The site posed a problem of mixed chemistry: nonpolar side chains lay among acidic and basic ones, so a binder had to cover the greasy surface without burying unpaired charges. The target was a DUF2110 family protein, or possibly one domain of it, from an unclassified Candidatus Bathyarchaeota archaeon, and the binder was a 122-residue nanobody. All structures and binding outcomes described here were computed, not measured.

Target sequence: MPAVTLLLKAYDNAQLEQVNRFLKAALEGLKIEIEPCKITSHDWVQTVISGEDETIAQNYLAREIGLCPTRLESVSKFSTMKGQIRGLEGGKEVVVDVGIFSPEFVTAKISTSRLQAQLVDGRKIALIRIAELFGFSKNLPLFVKILDVDKEGRRLEAELAEKQLTRYREWVRSMLDRLLILGASSYDVESALKREGFERDIVNVEALGLFDHVVTCKLGTDAVGLIPKIGRRLQSATLTAFTPKKILNFLGQEWNLLTFRE

Starting nanobody: QVQLVESGGGLVQAGGSLRLSCAASGRTYGILTMGWFRQAPGKERDIVAAINFIDDSTYYADSVKGRFTISRDNAKNTVYLQMNSLKPEDTAVYYCNATGLSSWGSGGFDSWGQGTQVTVSS

Predicted structure:
């Protein structure tokens, strides 16, 4: 019975136990056994599911969470993949963990020049500045498109997927700020918003993953202004803002991504 | 295909109690939250209480805190609302709701029962 590796990271035993509870709740009623989850060497959550309904459970998890591709050989050129930002190493590229770790760890790399082309009209803006404008941080879930697969050199070159660009376009066109909260449960996010009295200041809370959320602010509510108050209730979480007005002030109204019609 | 069936509604005098039940059947895997909403004539449907299946945490609207208790029977996919100290303002059709992982992946769901009437007389 092969292991199932979820496209979901956990960083400590408390998060791992929340994943165990999630799996038990979500798959309740299926004729299966679920082994206690473990964290792989790259923080992906792994389990074994067995029983009469194991295929139903695996299909559910593939659809609702995603499964790690595991091997570079399973990656197709031009495919869309989901991963999480590992870092901005060297200031030259964004490194994205896309769930490839057998027989060895391979990441997808998005060059600064590619991000310049996709996000800032080819302007020679430093990677750190692009990251600040678009809210890039470690562990941020991200959709990428594979541009090149070097199976012998074990390298993946990528760009942002059209799905990801569409999300940014929609966010900017809305003119509504987003607060990105990484590393907190849905319950903790909603509780923090309620206790700080911000329920009337938000439109919704959207999950990017079990522990990663986007809070859409109402018009006139400043996401940056929420960070100190929400952050003190979610001290283990990373909070960043996506601010359409700031992006437009920097890039201008003729910014290509904004004006592109699908 | 989740079917939700409510029961336990009826007529009760102020200060009395009722216990609502909601049984889920059909495709029940993927349910992560169940709860109760109510709708009085001419008003919008409002949340009353909810329970999260992951950690059994509960939510109550301010108007019912201390009077209503939500609970569940894990083995039977059944959720209960114990309603104590009922007031005429609690008169409404009470609806059961079940939701899954609707915001995360491509396939969430949001299922509703047909409702059960609760009438609290003064």
């Amino acid at each position: 019975m092969p292991a199932v590796t979820l496209l979901l990271k956990a960083y400590d035993n408390a998060q791992l136990e929340q994943v165990n509870r999630f799996l038990k709740a979500a798959l309740e009623g299926l004729k299966i056994e679920i082994e206690p989850c473990k964290i792989t060497s790259h923080d992906w959550v792994q389990t074994v599911i067995s029983g009469e309904d194991e295929t139903i459970a695996q299909n559910y998890l593939a659809r609702e969470i995603g499964l790690c591709p595991t091997r570079l050989e399973s990656v197709s050129k031009f495919s869309t993949m989901k991963g999480q930002i590992r870092g901005l190493e060297g200031g030259k590229e964004v490194v994205v963990d896309v769930g490839i770790f057998s027989p060895e760890f391979v990441t997808a790399k998005i060059s600064t020049s590619r991000l310049q082309a996709q996000l800032v009209d080819g302007r020679k803006i430093a990677l750190i500045r692009i990251a600040e404008l678009f809210g890039f941080s470690k562990n941020l879930p991200l959709f990428v498109k594979i541009l090149d697969v070097d199976k012998e050199g074990r390298r993946l070159e990528a760009e942002l997927a059209e799905k990801q660009l569409t999300r940014y376009r929609e966010w900017v066109r809305s003119m509504l700020d987003r607060l990105l909260i990484l590393g907190a449960s849905s319950y903790d996010v909603e509780s923090a918003l309620k206790r700080e009295g911000f329920e009337r200041d938000i439109v919704n809370v959207e999950a990017l993953g079990l522990f990663d959320h986007v809070v859409t602010c109402k018009l006139g509510t400043d996401a940056v202004g929420l960070i100190p108050k929400i952050g003190r209730r979610l001290q283990s979480a990373t909070l960043t803002a996506f601010t359409p007005k700031k992006i437009l002030n920097f890039l201008g109204q003729e910014w290509n991504l904004l004006t592109f019609r699908e | 295909q989740v079917q939700l069936v409510e029961s336990g509604g009826g007529l009760v005098q102020a200060g009395g109690s009722l216990r609502l039940s909601c049984a889920a059947s059909g495709r029940t895997y993927g349910i992560l939250t169940m709860g109760w909403f109510r709708q009085a004539p001419g008003k919008e449907r409002d949340i009353v209480a909810a329970i999260n299946f992951i950690d059994d945490s509960t939510y109550y609207a301010d108007s019912v805190k201390g009077r209503f208790t939500i609970s569940r029977d894990n083995a039977k996919n059944t959720v209960y609302l114990q309603m104590n100290s009922l007031k005429p303002e609690d008169t409404a059709v009470y609806y059961c709701n079940a939701t899954g992982l609707s915001s995360w992946g491509s396939g969430g769901f949001d299922s509703w029962g047909q409702g059960t009437q609760v009438t609290v007389s003064s």

Residues were numbered sequentially along each chain, not by an antibody scheme. In the starting model, CDR1 residue Y29 lay against target L30, I56 and Y60, while binder G30 made a backbone-to-backbone hydrogen bond with target A26. Binder L32, I54 and L101 surrounded target F22, and binder W104 covered target I65, L208, G209 and L210. Each design was built on and compared with the best one so far, called the template.

Benchmarked against the starting template, a design combining L32→I in CDR1 with L101→F and W104→R in CDR3 ranked far lower for predicted binding. It could not be placed reliably on the target. All three original side chains had touched nonpolar surface, and replacing tryptophan with a charged arginine was plausibly costly there, although the swaps were not separated.

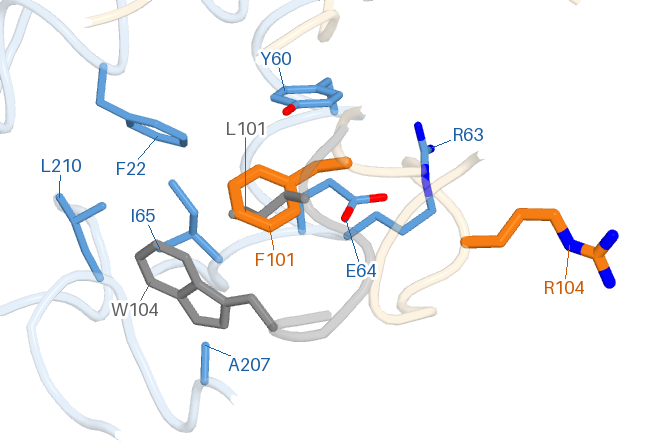
W104→R and L101→F overlaid on the earlier pose near target F22, I65 and L210, with old side chains gray, new ones orange and target residues blue. These views use one predicted model apiece and draw its polar contacts as dashes; the description keeps to bonds found in a majority of the models.

The design with N52→D and I54→V in CDR2 and F109→Y in CDR3 behaved in the prediction as a severely compromised binder. Its position on the target was uncertain. Only I54 had made steady contact, with target R21 and F22, so the contacts gave little basis for assigning the loss.

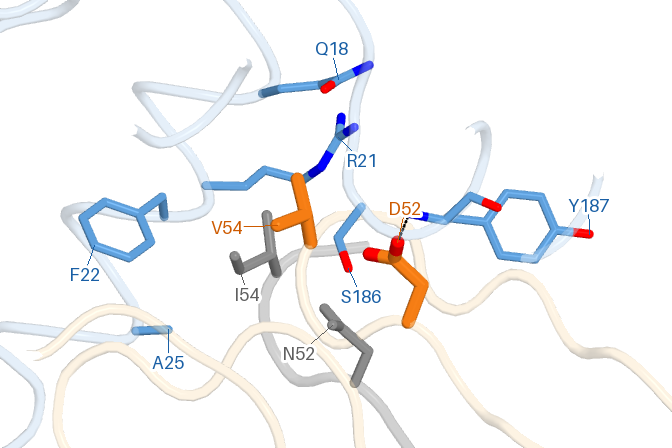
I54→V and N52→D near target R21, F22, A25 and Y187.

Given Y29→L alone, predicted binding dropped steeply. No dependable model of the complex emerged. The tyrosine had spanned target L30, I56 and Y60, and a smaller, branched leucine probably could not replace its broad aromatic face.

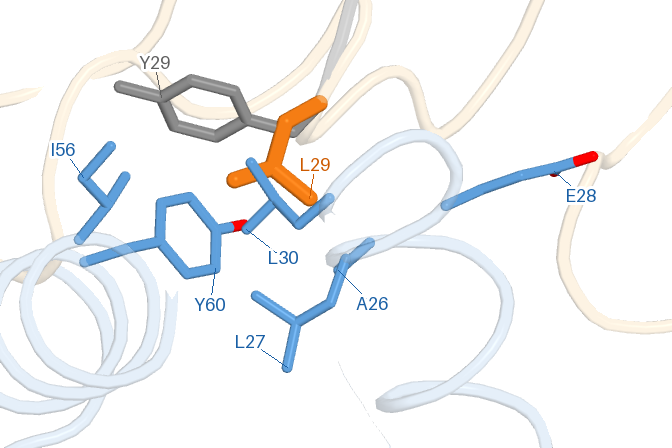
Y29→L overlaid on the earlier pose beside target L30, I56 and Y60.

A design carrying G30→K, Y59→F and G107→A, one swap in each CDR, was predicted to bind much less tightly than the template. Its pose was unresolved. Binder Y59 had only grazed target K194, and G107 had no steady partner. Binder G30 had bonded to the backbone of target A26, a close approach that a lysine might have obstructed, though this swap was not isolated.

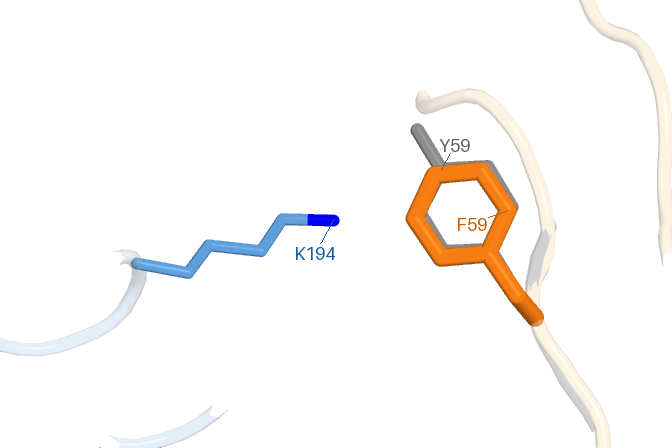
Y59→F overlaid on the earlier pose near target K194.

With Y29→L joined by S102→G and S106→Y in CDR3, the modelled nanobody was seemingly a far weaker binder. It again lacked a credible pose. The serines had offered only a glancing contact, from S106 to target R63, and the leucine swap had already produced such a loss by itself.

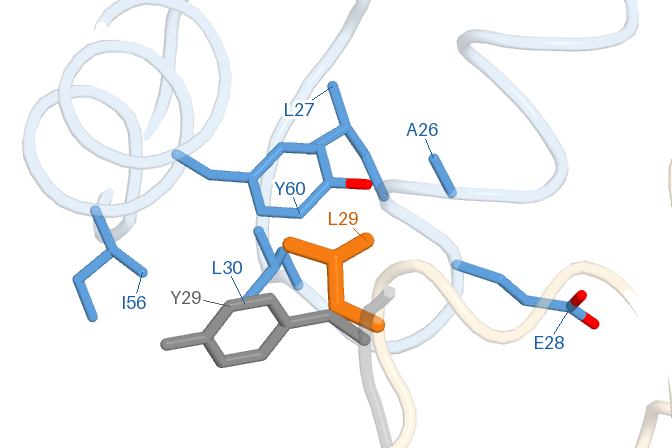
Y29→L overlaid on the earlier pose near target A26, L30, I56 and Y60.

When L101→F was introduced alone, predicted binding was essentially unchanged, and the template was retained. The phenylalanine kept the leucine's contacts with target F22 and E64, reached I65, and formed a backbone hydrogen bond with Y60. Binder I54 and N74 also gained contacts, with target A25 and E28 respectively. The ring evidently fitted, but the extra contacts brought no net advantage.

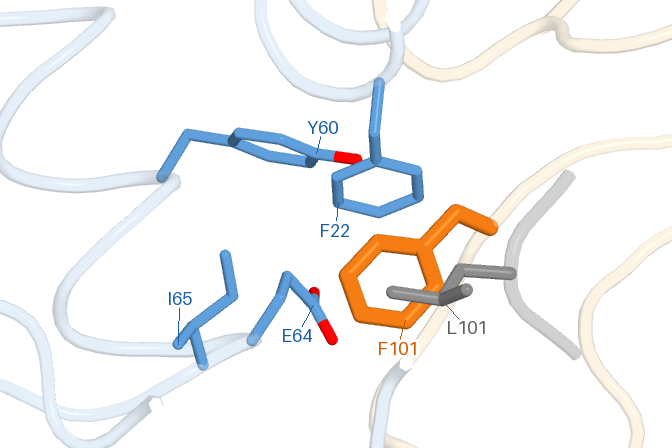
L101→F among target F22, Y60, E64 and I65.

Against the template, the CDR3 swap G105→R ranked higher for predicted binding, and this design became the new template. The glycine had no steady partner, whereas the arginine formed salt bridges with target E190 and E199. The pose shifted: binder S103 gained hydrogen bonds to target N204 and the V205 backbone, binder W104 met target E190, and binder L101 left target E64. A long, positive side chain reaching acidic neighbours offered a likely explanation, although the repositioning may also have contributed.

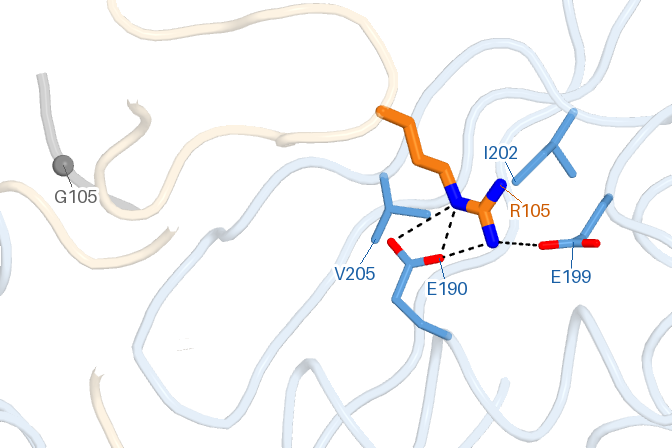
G105→R near target E190, E199, I202 and V205, with the old binder laid onto the new pose.

On this R105 template, the L101→F design behaved as a poorer binder in the prediction. The ring extended the leucine's contact with target F22 to E64, I65 and L210, but binder S103 lost its hydrogen bond to target N204. The added bulk may have disturbed the neighbouring loop, and the effect of this swap appeared to depend on its background.

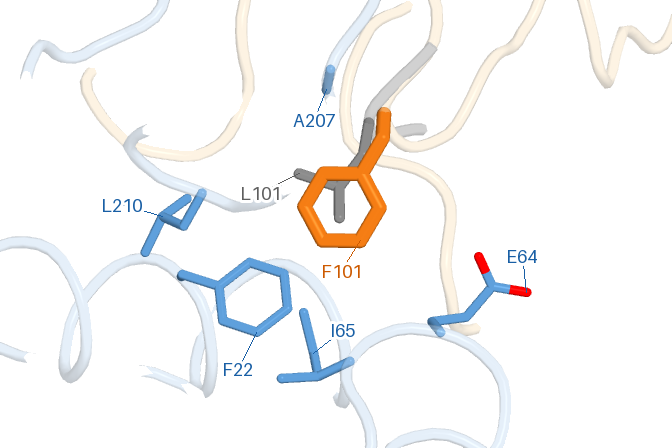
L101→F beside target F22, E64, I65 and L210.

Predicted binding fell with S57→D in CDR2. The aspartate lay against target Y187 as the serine had, and the pose moved. Binder D55 gained a salt bridge with target R21, and binder R27 escaped the like charge of target R63, but the bond from binder S103 to target N204 was lost. These mixed changes did not clearly explain the result.

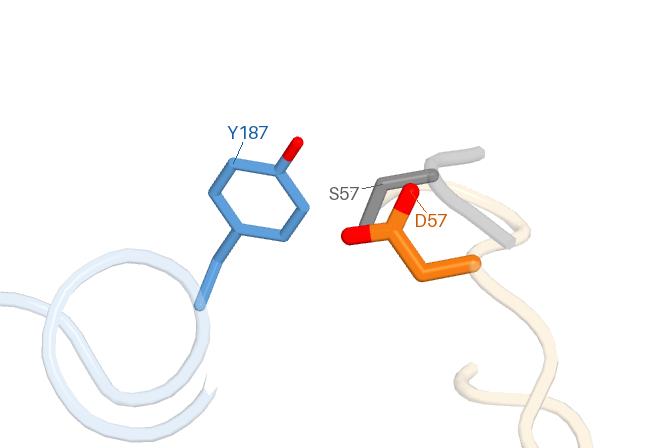
S57→D beside target Y187.

The design combining G30→W, F53→W in CDR2 and L101→N was expected to bind far less tightly than the template. No trustworthy pose was obtained. Tryptophan may have crowded the backbone contact with target A26, and asparagine offered a polar amide where leucine had met target F22. Binder F53 had only brushed target A25, and no single swap could be held responsible.

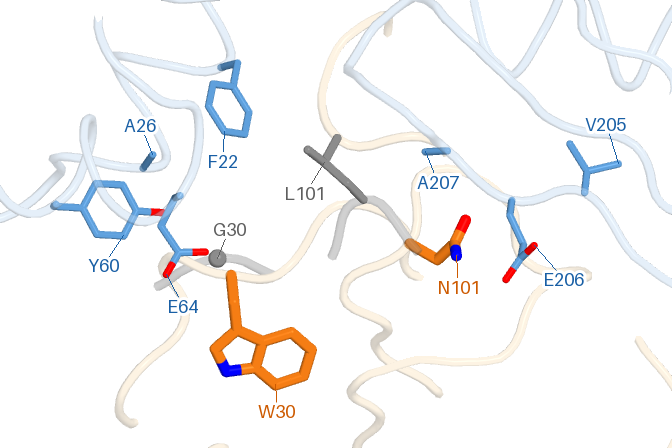
L101→N and G30→W near target F22, A26, Y60 and E64.

Modelled with F53→H and I54→V in CDR2 and T99→K in CDR3, the nanobody was seemingly a weaker binder. The histidine lightly touched target A25 and E28, the valine kept target R21 and F22 and added A25, and the lysine, like the threonine, had no steady partner. In the shifted pose, binder R72 paired with target E28 and binder W104 met target L208, while binder S57 and S103 lost their contacts with target Y187 and N204. The cause of the decline remained unclear.

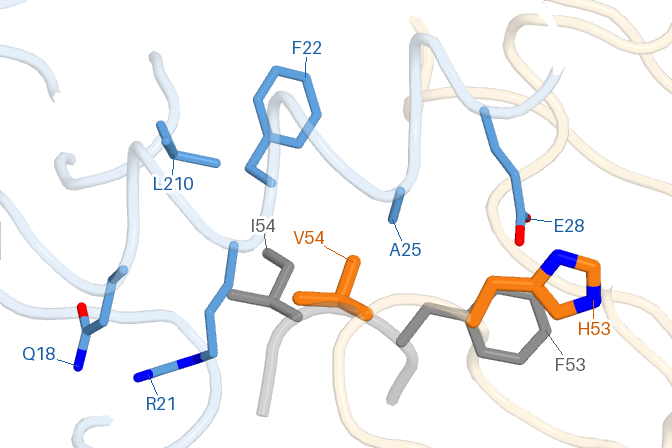
I54→V and F53→H near target R21, F22, A25 and E28.

When Y29→D, G30→K and S103→T were introduced together, predicted binding was greatly weakened. The binder had no well-defined placement. Aspartate put a charge where tyrosine had covered a largely nonpolar patch, lysine replaced the closely approaching glycine, and threonine added a branch where serine had bonded to target N204 and V205. Any of these could have contributed.

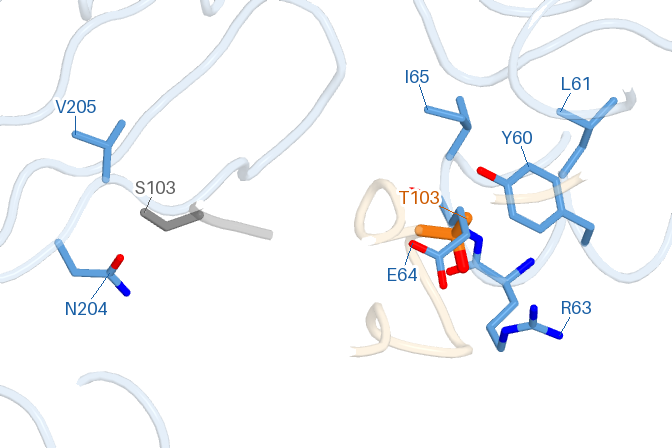
S103→T overlaid on the earlier pose near target E64, I65, N204 and V205.

A design with Y29→F, G100→P and S102→G ranked far below the template for predicted binding. Phenylalanine preserved the contacts with target L30, I56 and Y60, the proline had no steady partner, and the new glycine skimmed target A207. Binder L101, between the two CDR3 swaps, lost target F22. Altered backbone flexibility may have displaced it, but a role for the missing tyrosine hydroxyl could not be excluded.

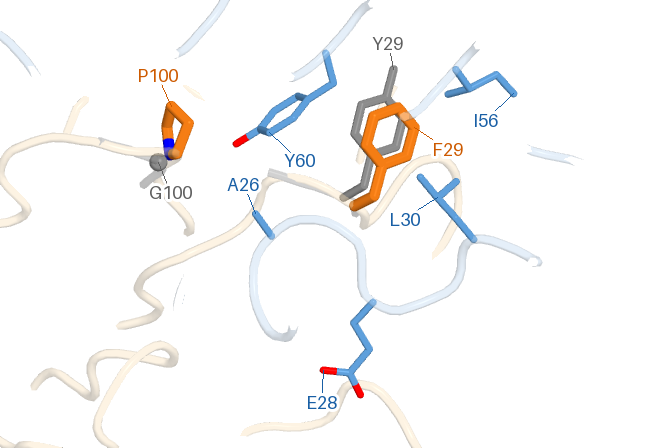
Y29→F and G100→P, with target A26, L30, I56 and Y60 drawn.

The design combining I54→V, T99→K and L101→F behaved as an improved binder in the prediction and became the template. The valine retained target R21 and F22, the lysine made no steady contact, and the phenylalanine reached beyond target F22 to I65, G209 and L210. As the pose shifted, binder S103 traded its bond to target N204 for contact with A207, binder W104 met target F143, and binder R72 paired with target E28. Binder S57 left target Y187, and binder K65 moved away from the like charge of target K194. Since L101→F alone, and the other two swaps alongside F53→H, had scored lower, the gain may have required the combination.

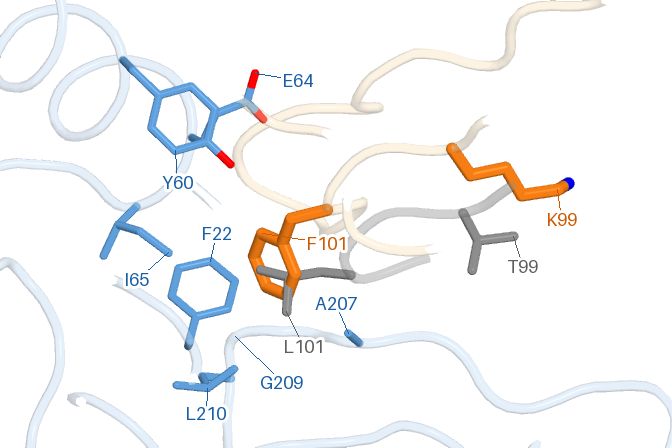
L101→F and T99→K, with target F22, I65, G209 and L210 drawn.

Given V54→R, predicted binding dropped sharply. The complex could not be modelled with confidence. Valine, like isoleucine before it, had rested against target R21 and F22, and arginine probably brought both excess bulk and a repelling positive charge.

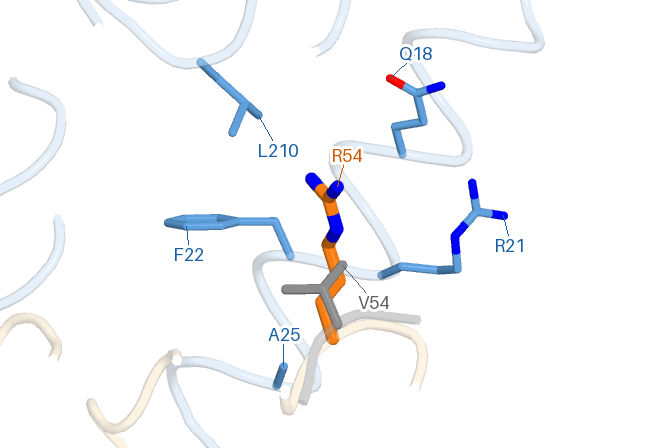
V54→R overlaid on the earlier pose beside target R21, F22 and A25.

The best design overall carried I54→V, T99→K, L101→F and G105→R. It ranked far above the start for predicted binding, and its interface was modelled with confidence.

Final nanobody: QVQLVESGGGLVQAGGSLRLSCAASGRTYGILTMGWFRQAPGKERDIVAAINFVDDSTYYADSVKGRFTISRDNAKNTVYLQMNSLKPEDTAVYYCNAKGFSSWRSGGFDSWGQGTQVTVSS

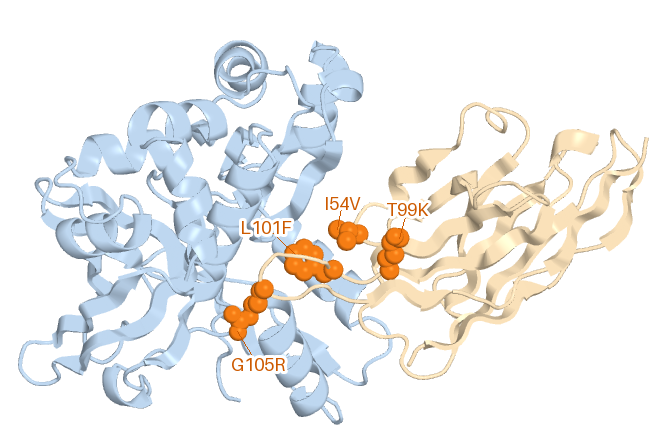
The whole final complex, with the target pale blue, the binder pale orange and side chains that differ from the start as orange spheres.

Overall, the predictions favored a nonpolar core with polar contacts around it. CDR1 called for tyrosine at 29 against target L30, I56 and Y60, and probably glycine at 30 beside the target A26 backbone. Target F22 was best covered by hydrophobic side chains: leucine at binder position 32, valine or isoleucine at 54, and leucine or, in a suitable background, phenylalanine at 101. Binder W104 finally lay against target F143, R167, W171 and L208 and bonded to the A207 backbone, while binder R72 paired with target E28 and binder S106 bonded to target E64.

Arginine at 105 was the only swap predicted to help by itself. In the final model it contacted target I65, G66 and the A62 backbone instead of its earlier glutamate partners, so its value could not be tied to salt bridges alone. The predictions disfavored leucine at 29, arginine at 54 and aspartate at 57. On the weaker evidence of combined swaps, they also argued against bulk at 30, polar or charged replacements at 29, 101 and 104, and proline and glycine flanking position 101.